User: The target is a STAS domain-containing protein from Cytophagales, possibly a single domain of it: MKSFTDIIRRQFNLLLSVFTFGESENENNEEITISNNCSGNMDTVGDVQYLYLTIQGVLDPDEFEKIMEWGLEKISKGNINIIINSSDLRAMPGQSIKYMEEEWLPNALKENIKLIVFIRPKDLFGYISLESISKRYPIINYKFVPSLLDAQLEILKAN

The starting design is a 63-residue minibinder: MKISKEELERLLSKKVDELAEEYREDSGSSSAGVDEFKEEFYEVLWDHFKDNPEDLEEYLEEN

Folding the sequences together gives this model.
Amino acid sequence: MKSFTDIIRRQFNLLLSVFTFGESENENNEEITISNNCSGNMDTVGDVQYLYLTIQGVLDPDEFEKIMEWGLEKISKGNINIIINSSDLRAMPGQSIKYMEEEWLPNALKENIKLIVFIRPKDLFGYISLESISKRYPIINYKFVPSLLDAQLEILKAN
Amino acid sequence: MKISKEELERLLSKKVDELAEEYREDSGSSSAGVDEFKEEFYEVLWDHFKDNPEDLEEYLEEN
Repeated sequence: MKSFTDIIRRQFNLLLSVFTFGESENENNEEITISNNCSGNMDTVGDVQYLYLTIQGVLDPDEFEKIMEWGLEKISKGNINIIINSSDLRAMPGQSIKYMEEEWLPNALKENIKLIVFIRPKDLFGYISLESISKRYPIINYKFVPSLLDAQLEILKAN
Repeated sequence: MKISKEELERLLSKKVDELAEEYREDSGSSSAGVDEFKEEFYEVLWDHFKDNPEDLEEYLEEN
């Protein structure tokens, strides 16, 4: 039977290892900041990698297209797990919705994307923006979840 | 409580004006760019709320 002190020391060393590993992984992980409202990075839960995109506020169409094109580049390299953190999204302009329907989603489907997990906007109008996309391009499965943890669980369930 | 079509149009236009000001501040967009945003986003909201006016009623009760 291991002592309580040994258990705590192991948990502390595991935490330090994760923190140190995270810093090293951040240096080797690809990330991008387009603006305060649009950014992305690759991340991992368990053994599963996923594309993590953040969109928030009132989106500018040019910034949105830049972050989503960066996402397509990662998808083209075989990254088929996607979480979009839209929790602080307030509005997506119609130009961006048309871009998703006419360009981004068809290209993502060609790369075998069949599921997109959103962290649900807290704001009704942000949510309606994303709901408009799901109604216009329903061939892809969309899941709206309340938190990053729930999104990660959906990714794990799909793999 | 039922919202008339006229009141729905008014409330959505007001909300679009609010978001358009935030858009202008964040993007630095021209007056024409802001007007385009307002027109396009109003259509997004109208497409939802014309068939689901109770969602706006719930929002107003909470806010």

How does it sit?

Expert: The binder's first helix lies along the target loops carrying V58 and R90, where its E22 forms a salt bridge with R90. On its second helix, F37 and F41 cover the target's V58 and A91 to P93, while L45, H48 and F49 meet the target helix bearing L124, F125 and I128. Y59, on the binder's third helix, also reaches that patch. All structures and binding effects here are computed, and only experiments could confirm them.

User: What does L45D do?

Expert: Predicted affinity decreases sharply. The binder's L45 rests against the target's F125, and the mutant has no reliable pose. Aspartate probably brings a charge into a greasy spot with nothing to compensate for its lost water.

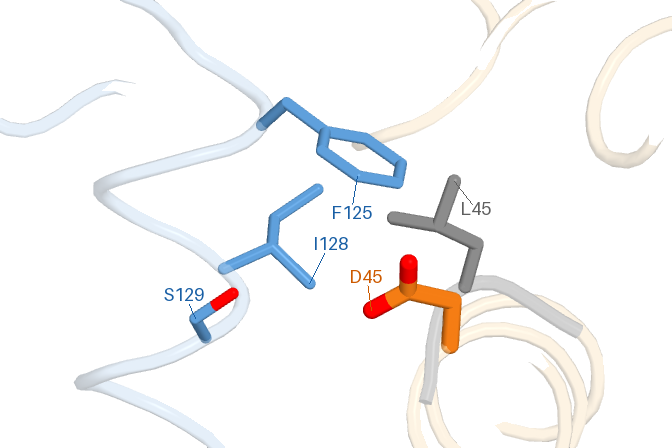
L45D near the target's F125, I128 and S129, with the old side chain gray, the new one orange and target residues blue. In every panel, a dashed line is a polar contact in that particular model; the description keeps to bonds found in a majority of the models.

User: And E22K, on the first helix?

Expert: It comes out behind in the prediction. Lysine still touches the target's V58 but loses the salt bridge and packing with R90, whose positive charge likely disfavors it.

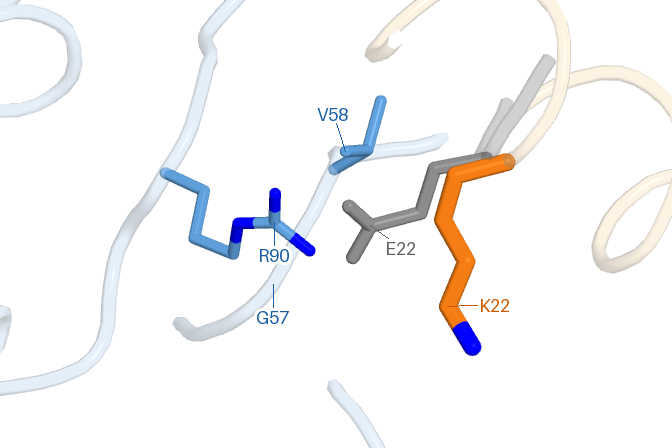
E22K with the target's G57, V58 and R90.

User: What about D26N together with D55S?

Expert: Predicted affinity decreases. The binder's D26 only grazes the target's N37 and V58, and D55 grazes L124. Such faint contacts explain little, and with the mutant's placement uncertain, neither substitution can be singled out.

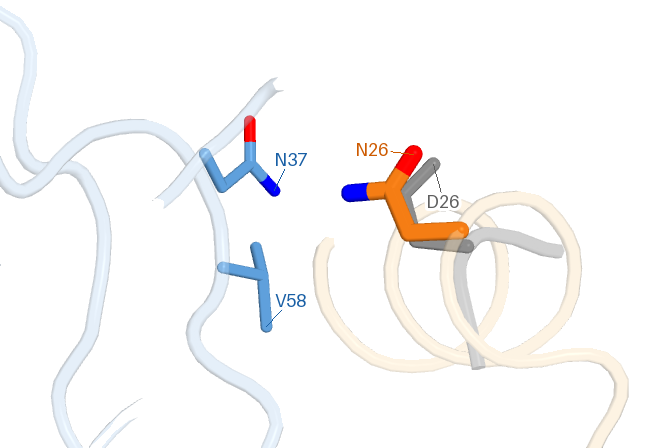
D26N with the target's N37 and V58.

User: How does L19D with E22Y fare?

Expert: The pair falls behind in the prediction, without a trustworthy pose. Both original side chains lean on the target's R90, and E22 also meets V58. Losing leucine's nonpolar surface or glutamate's charge could each be responsible.

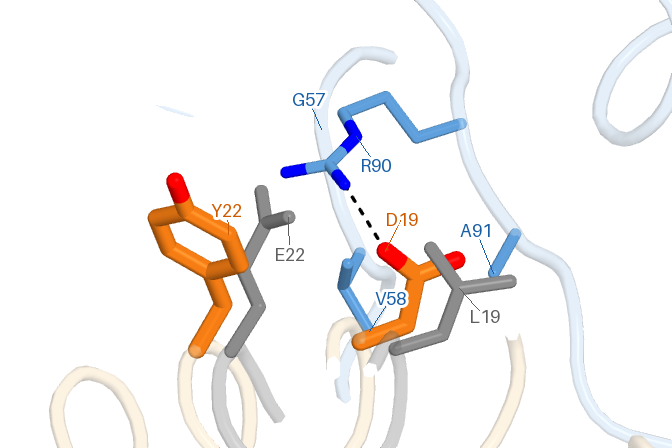
L19D and E22Y with the target's G57, V58, R90 and A91.

User: F41Y and F49L, on the second helix?

Expert: Predicted affinity drops, and the docking becomes uncertain. F41 sits against the target's A91 and M92, and F49 against L124, F125 and I128. A buried hydroxyl or reduced hydrophobic coverage might be the cost.

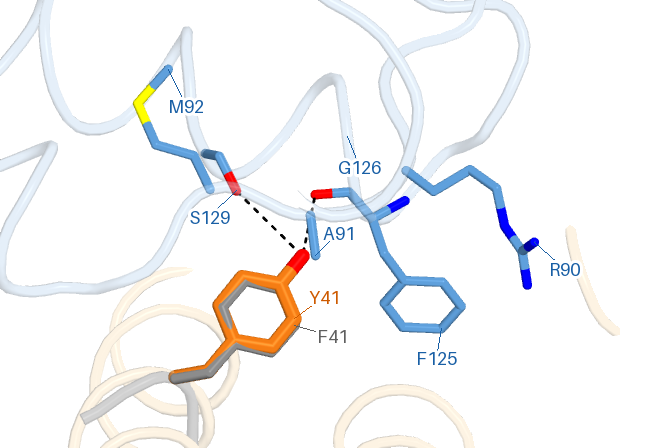
F41Y with the target's R90, A91, M92, F125, G126 and S129.

User: What happens with S27P?

Expert: This mutant trails the parent sequence in the prediction and has no dependable pose. S27 merely brushes the target's D60, so I suspect the backbone: proline lacks an amide hydrogen and could distort the first helix.

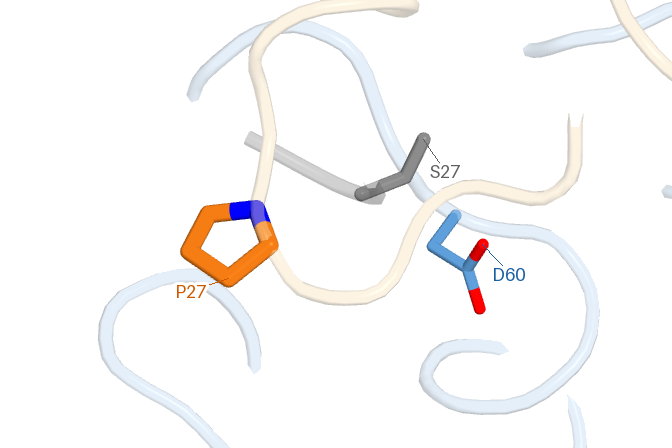
S27P beside the target's D60.

User: And Y59L, on the third helix?

Expert: Predicted affinity increases greatly, making this the parent sequence. Leucine keeps tyrosine's contacts with the target's L124 and F125. Meanwhile the binder's L12 reaches F125, and its L19 reaches V58 and F125, although E22 loses packing against R90 and F41 against M92. The helices seem to settle differently around F125.

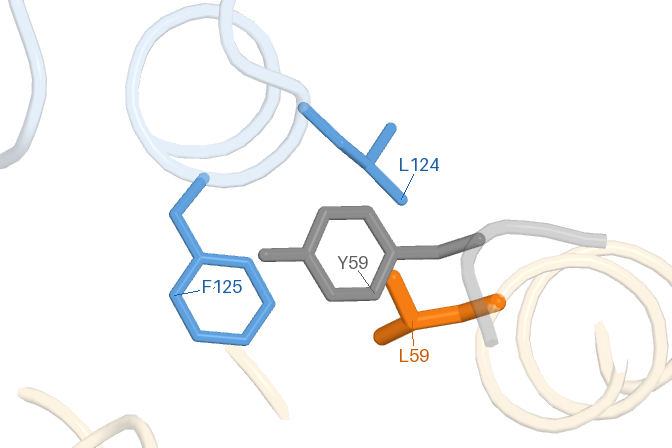
Y59L with the target's L124 and F125.

User: What does L19Y plus V44Y do on that background?

Expert: It comes out far behind in the prediction, with no convincing pose. L19 nestles among the target's V58, R90 and F125, and V44 against I97 and I128. Either tyrosine may be too bulky.

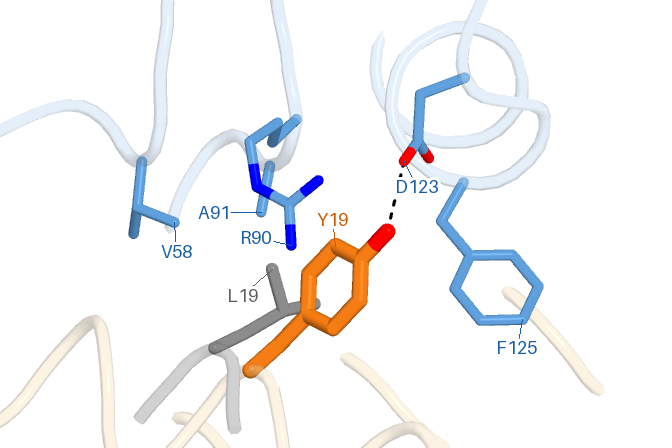
L19Y with the target's V58, R90, A91, D123 and F125.

User: How about D26N alone?

Expert: It comes out far ahead in the prediction and joins Y59L in the parent sequence. Where aspartate hardly touched the target, asparagine hydrogen-bonds to the backbone of V58, plausibly because its amide can donate a hydrogen. The binder's S27 also settles against the target's D60. The earlier paired mutant had D55S and lacked Y59L, and either difference could explain the contrast.

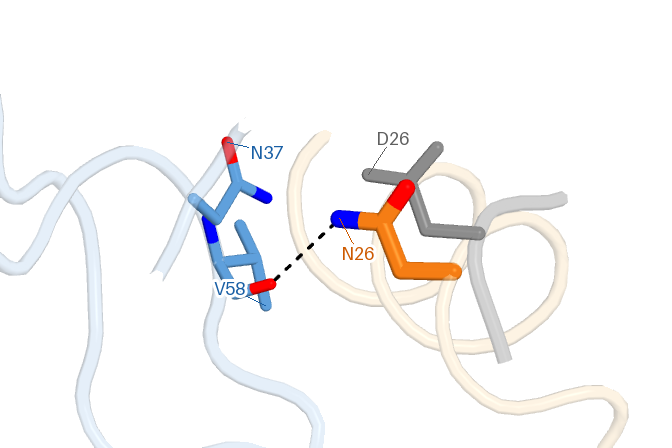
D26N beside the target's N37 and V58.

User: What is the effect of F37A?

Expert: Predicted affinity decreases steeply. The ring covers the target's V58 and P93, whereas alanine makes no lasting contact, probably leaving a gap. The binder's L12 and F49 also lose the target's F125.

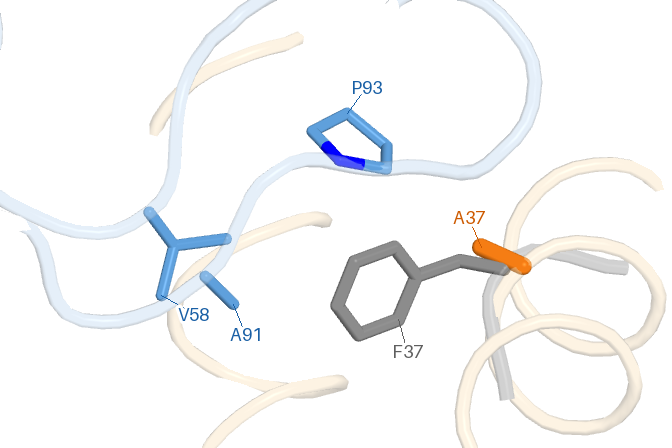
F37A with the target's V58, A91 and P93.

User: And L19E?

Expert: The prediction puts it far behind. Glutamate keeps the target's V58 and gains a salt bridge with R90, but gives up F125. The binder's F41 also loses F125, and E22 loses its hydrogen bond to the V58 backbone. The new charge pair apparently cannot replace nonpolar packing.

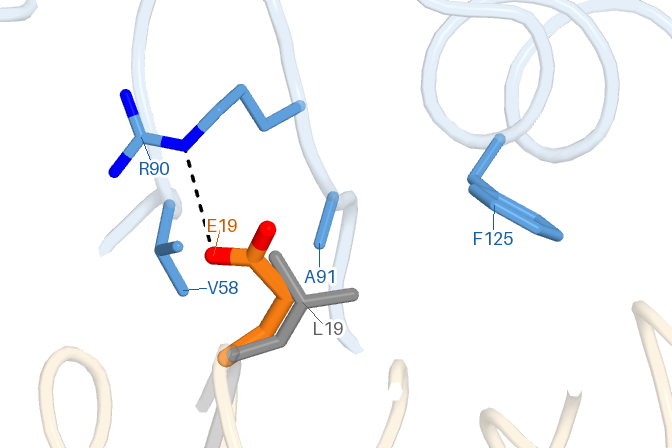
L19E with the target's V58, R90, A91 and F125.

User: What about D47Q, on the second helix?

Expert: There is a large decrease in predicted affinity. Aspartate only skims the target's K135, and glutamine has no stable contact. Elsewhere, the binder's K15 loses a salt bridge to the target's D123, and L12 and V44 lose F125 and I128 respectively. Lost attraction to K135 may contribute, but the local contacts hardly explain so much.

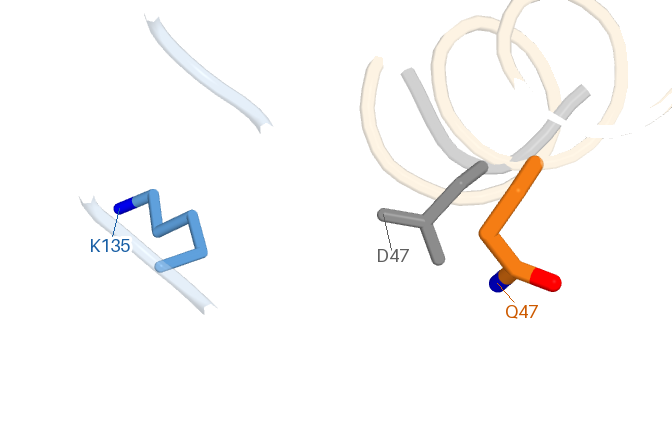
D47Q near the target's K135.

User: How does F41W compare?

Expert: Predicted affinity falls substantially. Tryptophan keeps the target's A91 and F125, adds M92 and S129, and hydrogen-bonds to the M92 backbone. However, the binder's L12 and F49 lose F125, and V44 loses I128. The larger ring may gain its contacts by displacing its neighbors.

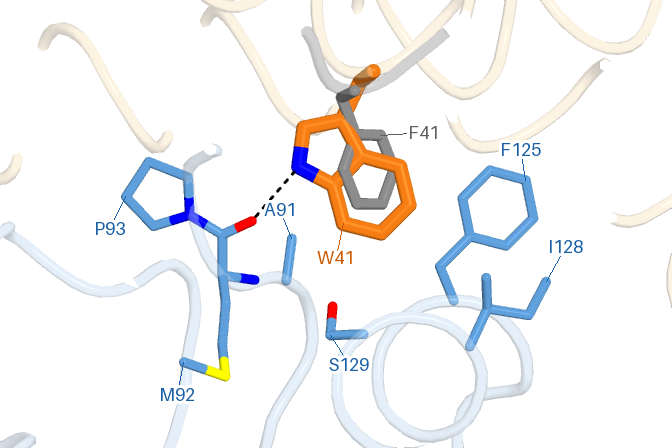
F41W with the target's A91, M92, P93, F125, I128 and S129.

User: What does H48V do?

Expert: It lands far behind in the prediction, with its pose unresolved. Histidine lies against the target's I128 and hydrogen-bonds to E131. Valine is probably too short for either role, and suits helices poorly.

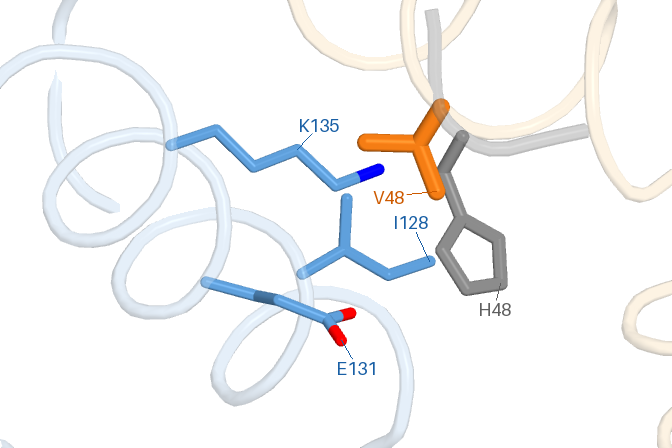
H48V with the target's I128, E131 and K135.

User: And H48F?

Expert: Predicted affinity is essentially unchanged, so histidine stays. Phenylalanine rests on the target's I128 and E131 without the hydrogen bond. Taken with valine, this suggests that a ring matters more here than that bond.

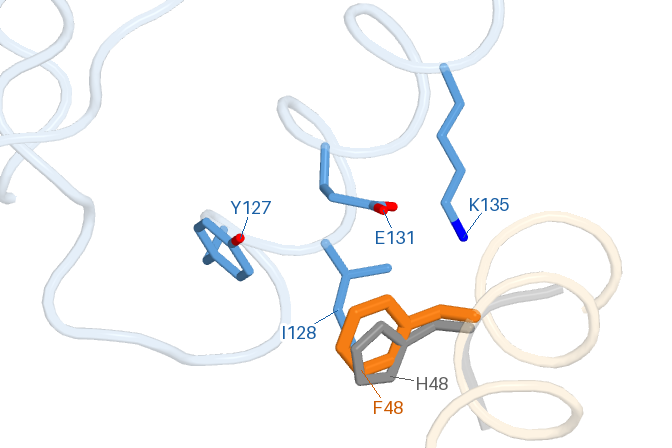
H48F with the target's Y127, I128, E131 and K135.

User: What about L12W, on the first helix?

Expert: Predicted affinity decreases markedly. Tryptophan touches the target's F125 as leucine does, but the binder's F49 loses both L124 and F125, which suggests crowding.

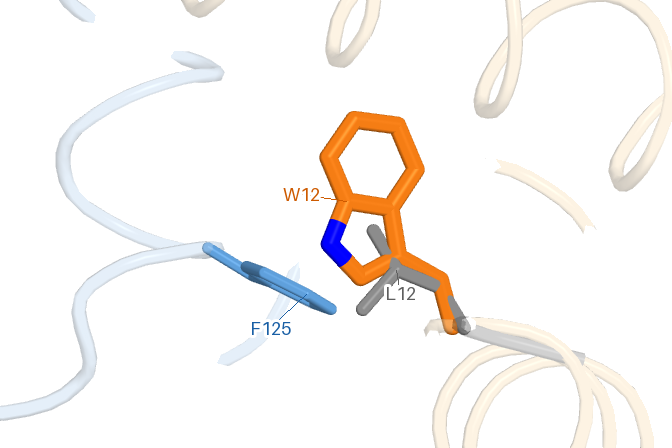
L12W beside the target's F125.

User: How does H48Y with L59W fare?

Expert: It comes out ahead in the prediction, and both substitutions enter the parent sequence. Y48 trades the hydrogen bond for packing across the target's Y127, I128 and E131, while W59 covers L124 as well as F125. The binder's L19 gains R90 and A91, though V44 loses I128 and F49 loses F125. Broader aromatic coverage may help, but neither substitution appears alone, so the credit cannot be divided.

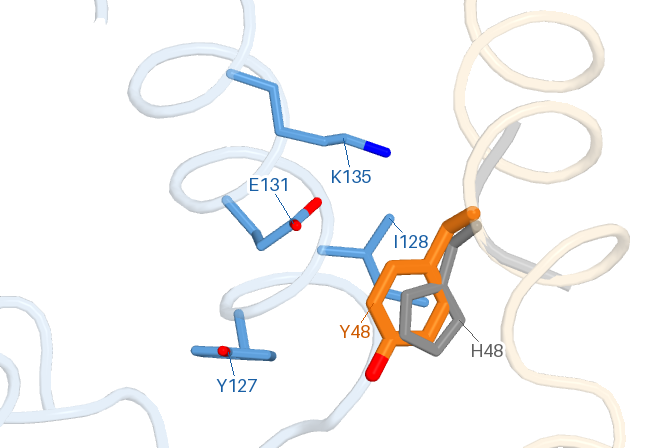
H48Y with the target's Y127, I128, E131 and K135.

User: And E22H with V44I?

Expert: The prediction is about level, so the parent sequence stays. Histidine keeps touching the target's V58 but loses the bond to its backbone, and hydrogen-bonds to R90 in place of the salt bridge. The binder's E18 now pairs with R90, perhaps compensating. Isoleucine meets the target's I97 just as valine does.

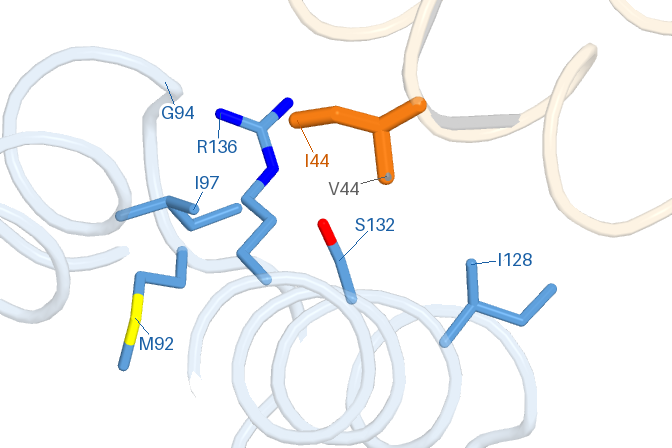
V44I with the target's M92, G94, I97, I128, S132 and R136.

User: Which design is best overall?

Expert: The one carrying D26N, H48Y and Y59W relative to the start, which comes out far ahead of it in the prediction and has a confidently modelled interface: MKISKEELERLLSKKVDELAEEYRENSGSSSAGVDEFKEEFYEVLWDYFKDNPEDLEEWLEEN

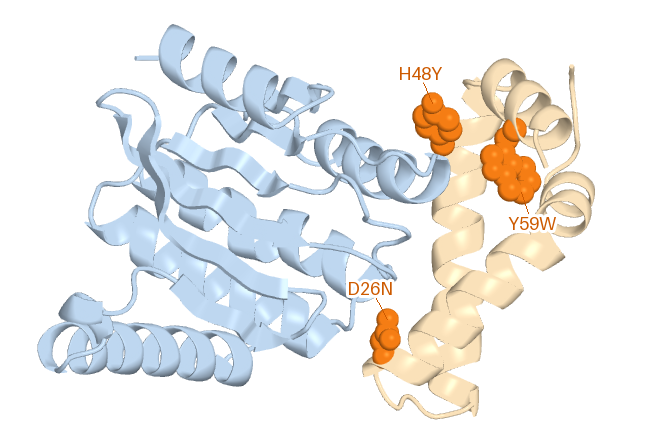
The final complex, with the target pale blue, the binder pale orange and side chains that differ from the start as orange spheres.

User: So what does this target want from a binder?

Expert: The predictions favor close-fitting hydrophobic cover for the target's L124, F125 and I128. On the binder, that means leucine at 12 and 45, phenylalanine at 41 and 49, and a ring at 48. Position 59 does well with leucine, or with tryptophan alongside Y48.

Around the target's V58, R90 and P93, they favor binder residues L19 and F37, asparagine at 26 to bond with the V58 backbone, and an acidic partner for R90, such as E22. Binder position 44 appears to suit valine or isoleucine against the target's I97, and D47 is worth keeping despite its faint contact.

They disfavor negative charge at binder positions 19 and 45, lysine at 22, proline at 27, small side chains at 37 and 48, and tryptophan at 12 or 41. An added salt bridge or hydrogen bond does not seem to pay when the surrounding packing suffers.